The target is an acyl-CoA thioesterase from Eubacteriales.

Target sequence: MEVKTQKDSYTVMTELVLSSHVNGSGRLFGGQLMSWMDIAGAICAKRHANCEVVTASAHQLEFFNPALPNDIIIITAEIYNVGRTSMKVHVNVSVEEYGKDRNKTIKTCSAVFVYVAIDKDGIKHQVPKLRLEDGTVLGKSE

Starting binder: GKVVRFKVGNVDVEIRKEGDKVVVDIKFRDPNALFMSREEVKKYYEKIFGDREFYDEVKTILNVEFEFRQ

The predicted pose of the binder on its target:
């Protein structure tokens, strides 16, 4: 049984907000942001499972601050729990304002995404257990 | 302060107020969701969140003030 750590799959994505990414109010489209978050979480989940993953759900999605044109988006994804085939990933988004003498970063959005590992036949696939920093090992065998 | 629930195809969406925050839960239901490509999932996000009017309507229904605008 393979056991992995959170660092084995931790993922950072960086994006630049373009005018094509914003809605009529000048803010980043929520759908675009969700897509970026889903991708970051999926990369994290694929790194843990070492196989194809599909999105099952997104939970606790909160919007704190908007993203504006020319903002830099920093998206982090960290696995924090696993079942037999499922993986729960914390995804957090921060925005850096551009154009001032000093940089500012603000929390933009957070959510938990749930991914399920599948094999090349589309059948649910067991994932490695997850060892946390305190030594706790999560996951199910069958 | 209410809960709004709706469906977009095979996706269940719940939007609720928790304190002063708006929280969104999305669930891709039934076995067919397990075969959705990321491109298909992206289309659902675009339908759910792709319109400013939808976002403003949710705020009104949940009677939430957003201090993050402008």
């Amino acid at each position: 049984m393979e056991v992995k750590t959170q660092k084995d799959s931790y993922t950072v994505m960086t994006e630049l907000v373009l005018s094509s990414h914003v809605n009529g109010s000048g803010r980043l489209f929520g759908g675009q942001l969700m897509s970026w978050m889903d991708i970051a979480g999926a990369i994290c989940a694929k790194r843990h499972a070492n196989c194809e993953v599909v999105t099952a759900s997104a939970h606790q999605l909160e919007f704190f601050n908007p993203a504006l044109p020319n903002d830099i988006i920093i998206i982090t994804a960290e696995i924090y729990n696993v079942g037999r085939t499922s993986m729960k990933v914390h995804v957090n988004v921060s925005v850096e304002e551009y154009g001032k003498d000093r940089n500012k970063t603000i929390k933009t959005c957070s959510a938990v995404f749930v991914y399920v590992a599948i094999d090349k036949d589309g059948i649910k696939h067991q994932v490695p257990k997850l060892r946390l920093e305190d030594g706790t090992v999560l996951g199910k065998s069958e | 302060g209410k809960v709004v629930r709706f469906k977009v195809g095979n996706v269940d969406v719940e939007i609720r107020k928790e304190g002063d925050k708006v929280v969104v839960d999305i669930k891709f239901r039934d076995p067919n969701a397990l075969f959705m490509s990321r491109e298909e999932v992206k289309k659902y996000y675009e339908k759910i969140f792709g319109d400013r009017e939808f976002y403003d309507e949710v705020k009104t229904i949940l009677n939430v003030e957003f201090e993050f605008r402008q």

All structures and effects on binding described here are computed, and none has been tested by experiment.

The first variant combines R16T, F49I and Q70Y. In the starting binder, the initial baseline, F49 extends from helix 1 onto the target's G30, G31, M34, L61 and F63, while R16 and Q70 graze target Q60 and R27, respectively. Predicted binding is greatly reduced, and no reliable complex emerges. Losing F49 is the likeliest cause, since isoleucine may not cover a patch that suits a flat ring.

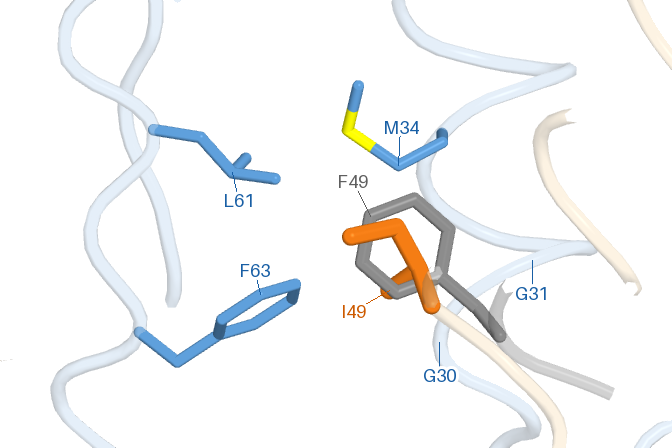
F49I beside target G30, G31, M34, L61 and F63, with the old side chain gray, the new one orange and target residues blue. The close-ups each come from a single predicted structure, whose polar contacts are dashed; the text counts only contacts that most of the models share.

I26A, R38K and K42Y come next. The binder's I26, on strand 3, pairs through its backbone with target A58. On helix 1, R38 forms a salt bridge with target D38 and a hydrogen bond to the V53 backbone, and K42 lies against target S35. The variant scores far below the baseline, with no trustworthy placement. Lysine keeps the charge at 38 but may fail to bridge partners as arginine's forked tip does, although either companion mutation could be responsible.

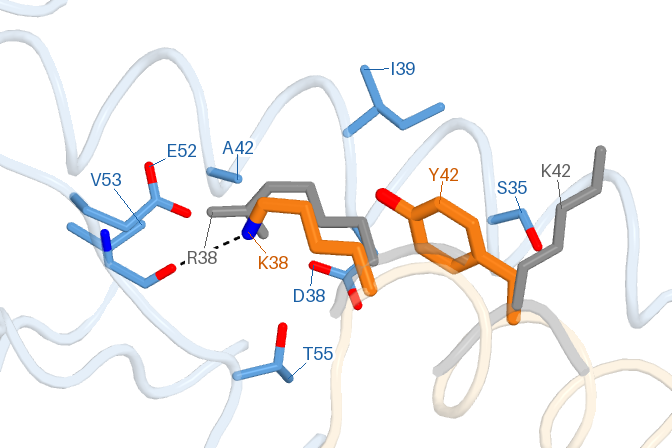
R38K and K42Y near target S35, D38 and V53.

F28L is paired with R38I, which replaces the same arginine. Binder F28 rests on target T55 and A56 and bonds to the A56 backbone. This pair falls far behind in the prediction, leaving the binding mode uncertain. Isoleucine cannot form a salt bridge and leucine offers less surface than phenylalanine, so both may contribute.

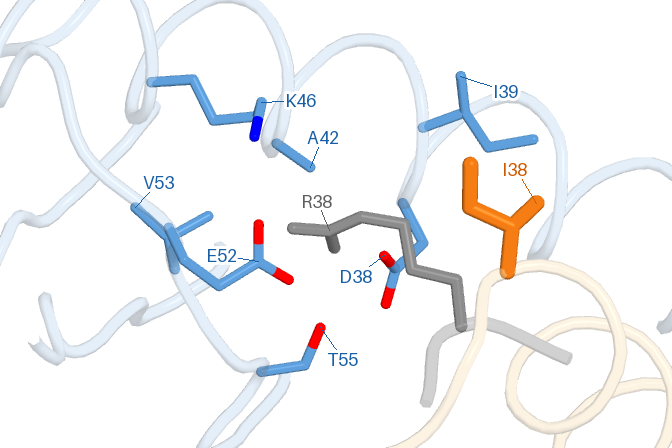
R38I near target D38, A42 and V53, with the variant overlaid on the earlier pose.

Another variant carries V23K, E46Y and F49H. Binder V23 lies across target Q60 and E62, E46 brushes target G31, and F49 covers the hydrophobic patch. Predicted binding drops sharply, again without a dependable structure. Histidine is aromatic but smaller and more polar than phenylalanine, plausibly a poor match for this surface.

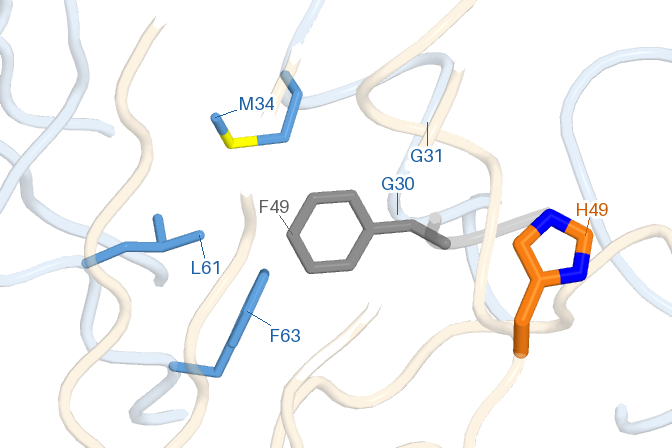
F49H near target M34, L61 and F63, with the variant overlaid on the earlier pose.

K21R, V24I and Q70N alter strand 3 and the tail. Binder K21 only skims target E62 and F64, V24 packs and pairs its backbone with target L61, and Q70 grazes target R27. Predicted binding is improved, and all three mutations enter the baseline. R21 forms a salt bridge with E62 and lies against F64, I24 keeps the L61 contacts, and N70 bonds through its backbone to target N23. Binder E18 also no longer sits close to the like-charged E62. The arginine offers the clearest explanation, though it is not tested alone.

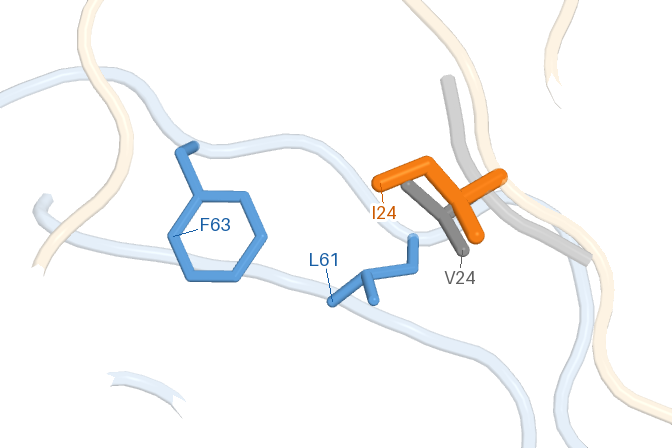
V24I beside target L61 and F63.

The next mutations are I24V, R69H and N70F. Binder I24 contacts target L61, while R69 and N70 make backbone hydrogen bonds with target G30 and N23, respectively. Predicted binding is essentially unchanged, so the baseline stays. V24 preserves the L61 contacts, H69 bonds to target R27, and F70 settles among target L28, G30, L33, F63 and C109. The new packing may merely offset the lost backbone bonds.

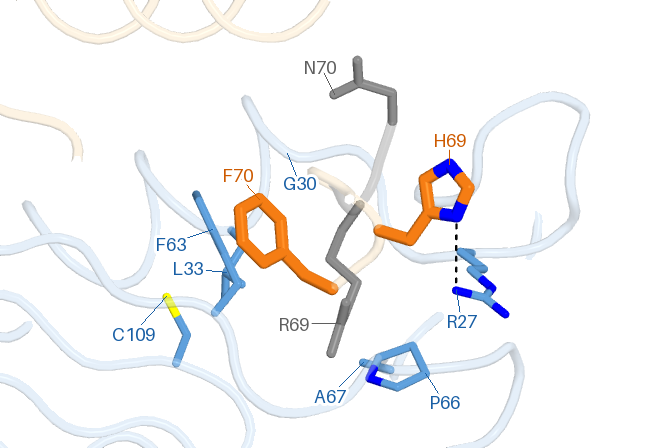
N70F and R69H near target R27, L33 and F63, with the old binder overlaid on the new pose.

V22P and K27V both fall on strand 3, where V22 lightly touches target L61 and E62, and K27 target A56 and S57. The variant comes out ahead in the prediction and becomes the baseline. Both new residues remain marginal contacts, but binder R16 gains a hydrogen bond to target Q60 and F35 reaches target I118, while E18 is again near E62. Proline's rigidity and valine's preference for strands may steady the binding edge; the direct contacts explain little.

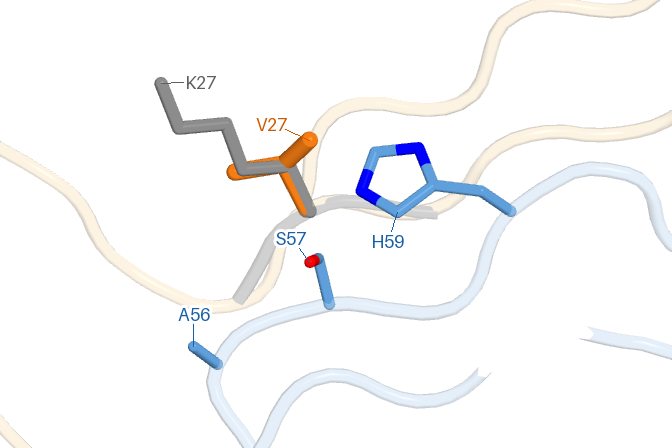
K27V beside target A56, S57 and H59.

R16L, I24T and F49T change the binder residues that bond to target Q60, pack against L61 and cover the patch around M34, respectively. The prediction puts this variant far below the baseline and yields no credible complex. Removing a hydrogen bond while placing small polar threonines at hydrophobic contacts probably costs too much.

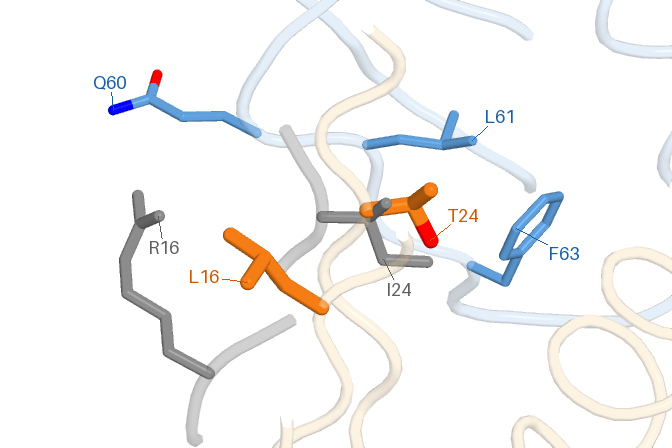
I24T and R16L near target Q60, L61 and F63.

R21A is tried with I24V and V41A. In this baseline, R21 bonds to the backbone of target F63 and lies on F64, I24 meets target L61, and V41 on helix 1 skims target D38 and T55. Predicted binding is reduced. A21 makes no lasting contact, V24 still holds L61, A41 only grazes D38, and binder F68 leaves target L28. Since an earlier variant tolerated V24, the missing arginine is the leading suspect.

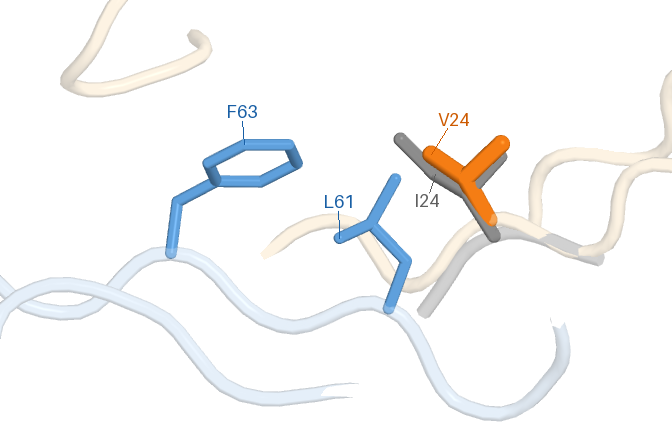
I24V beside target L61 and F63.

The following variant introduces E18R, I61V and E67Q. Binder E18, on strand 2, faces the like charge of target E62. I61 on helix 2 has no persistent target contact, and E67 in the tail lies along target F63, F64 and N65. It scores above the baseline, and all three mutations are kept. R18 forms a salt bridge with E62 and bonds to Q60, which binder R16 releases. V61 stays clear of the target, and Q67 only brushes target N65 and P66. Turning repulsion into attraction probably drives the gain.

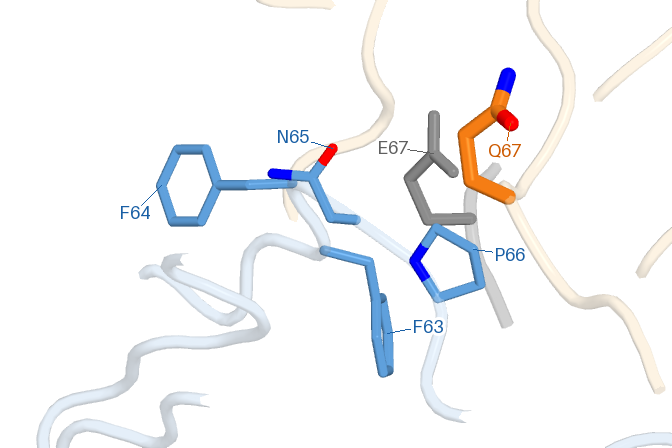
E67Q near target F63, F64, N65 and P66.

G1D, R21K and P22V follow. Binder G1 has no stable contact, R21 engages target E62 and F64, and P22 skims target L61 and E62. The prediction places this variant behind the baseline. D1 and V22 add no contacts, and K21 loses the salt bridge and only grazes F64. Positive charge alone seems insufficient at 21, although losing the proline may also matter.

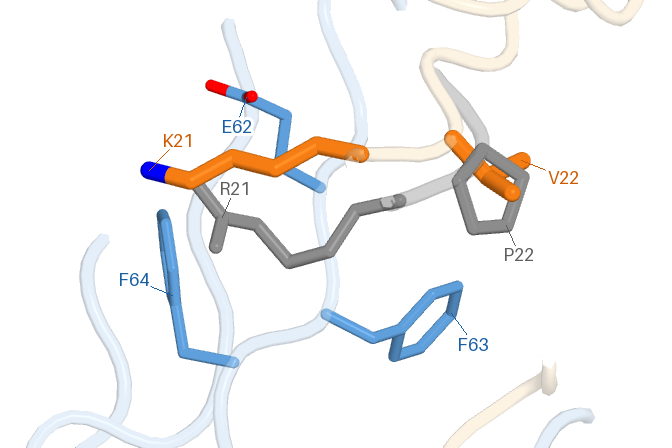
R21K and P22V near target E62, F63 and F64.

F28W, G50L and F68Y each enlarge a binder side chain. F28 lies on target T55 and A56, G50 at the end of helix 1 is just within reach of target F29, and F68 rests on target G30 and F63. Predicted binding is reduced. Yet W28 keeps its backbone bond and packs against T55 and S57, L50 meets F29, and Y68 bonds to the backbone of target N65 and A67. Binder F35, however, shifts from target V54, I118 and K124 to G122, suggesting that the added bulk disturbs the fit elsewhere.

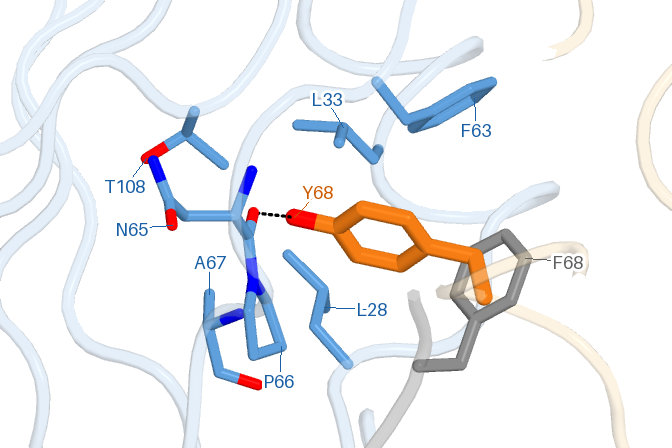
F68Y near target L28, F63, N65 and A67.

Next come R21P, E46Y and R69E. Binder R21 forms its salt bridge with target E62, E46 lies against target F29, and R69 grazes target R27 and L28. The variant scores far below the baseline. P21 still contacts E62 and F64 but has no charge to offer, and binder R18 loses its bond to Q60. Y46 gains a hydrogen bond to target Q32, while E69 stays peripheral. The weakened polar network probably outweighs what the tyrosine adds.

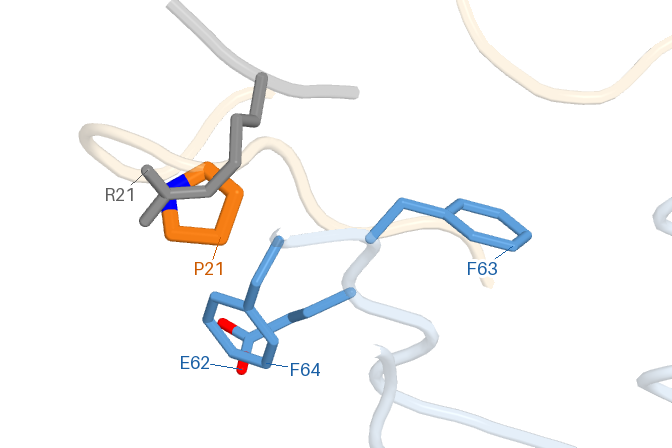
R21P beside target E62, F63 and F64.

I24V now accompanies Y45K. Binder I24 sits on target L61, while Y45 on helix 1 lies across target M34, S35 and D38 and hydrogen-bonds to D38. A large reduction in predicted binding results. V24 retains the strand contacts, but K45 touches M34 and bonds to S35 without engaging D38. Binder R38 also loses its bonds to target V53 and T55. Tyrosine's ring and hydroxyl thus appear to support the surrounding interface in a way lysine cannot.

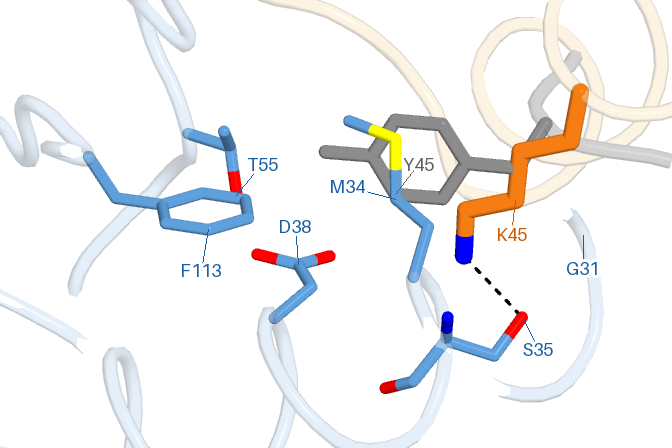
Y45K near target M34, S35 and D38.

M36Q and N70Y affect binder loops, where M36 brushes target V54 and N70 now has no lasting contact. The variant is about level with the baseline in the prediction and is not retained. Q36 still skims V54, Y70 just reaches target N23, and binder F35 loses target K124. Both mutated positions are probably too peripheral to matter much.

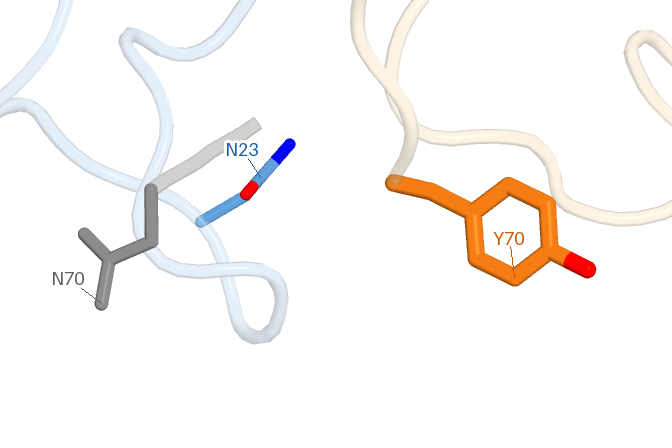
N70Y near target N23, with the old binder overlaid on the new pose.

R18E is combined with V41R. Binder R18 engages target Q60 and E62, and V41 lightly touches target D38 and T55. This variant comes out behind in the prediction. R41 gains a hydrogen bond to the T55 backbone, but E18 again confronts E62, and binder F35 loses its packing. The result supports the inference that a positive residue suits position 18.

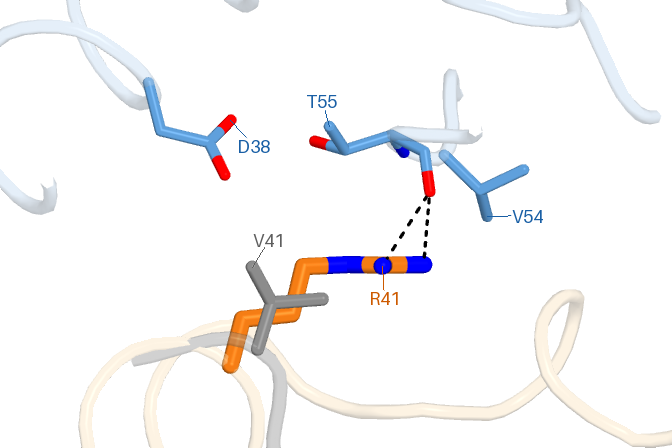
V41R near target D38, V54 and T55.

The best design carries E18R, K21R, V22P, V24I, K27V, I61V, E67Q and Q70N. Its predicted binding is far better than the starting binder's, and its interface is modeled with confidence.

Final binder: GKVVRFKVGNVDVEIRKRGDRPVIDIVFRDPNALFMSREEVKKYYEKIFGDREFYDEVKTVLNVEFQFRN

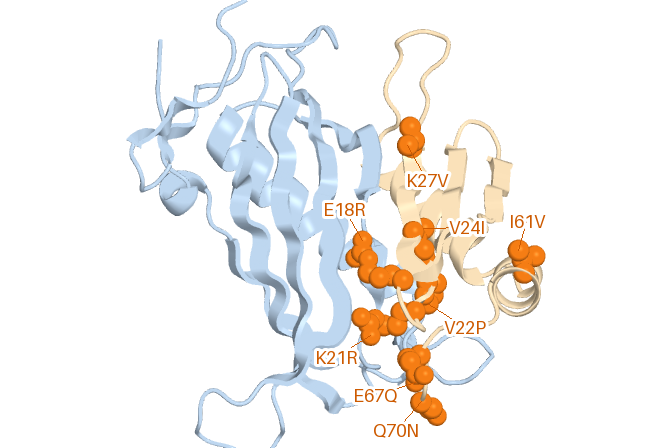
The final complex, with the target pale blue, the binder pale orange and side chains that differ from the start as orange spheres.

The predictions favor a binder whose strand 3 pairs with the target's backbone from A56 to L61, with isoleucine or valine at binder position 24 and phenylalanine at 28. Proline at 22 and valine at 27 are favored as a pair. Arginines at 18 and 21 complement target E62. On helix 1, R38 and Y45 engage target D38, and F49 covers the hydrophobic patch around target M34, L61 and F63. Binder F35 packs against target V54, I118 and K124, and F68 against G30 and F63.

Because the mutations came in groups, these assignments remain inferences. The models argue against an acid at 18, lysine in place of arginine at 21 or 38, loss of the aromatic residues at 45 and 49, and added bulk that shifts existing packing. Extra contacts at the binder's tail bring no evident predicted benefit.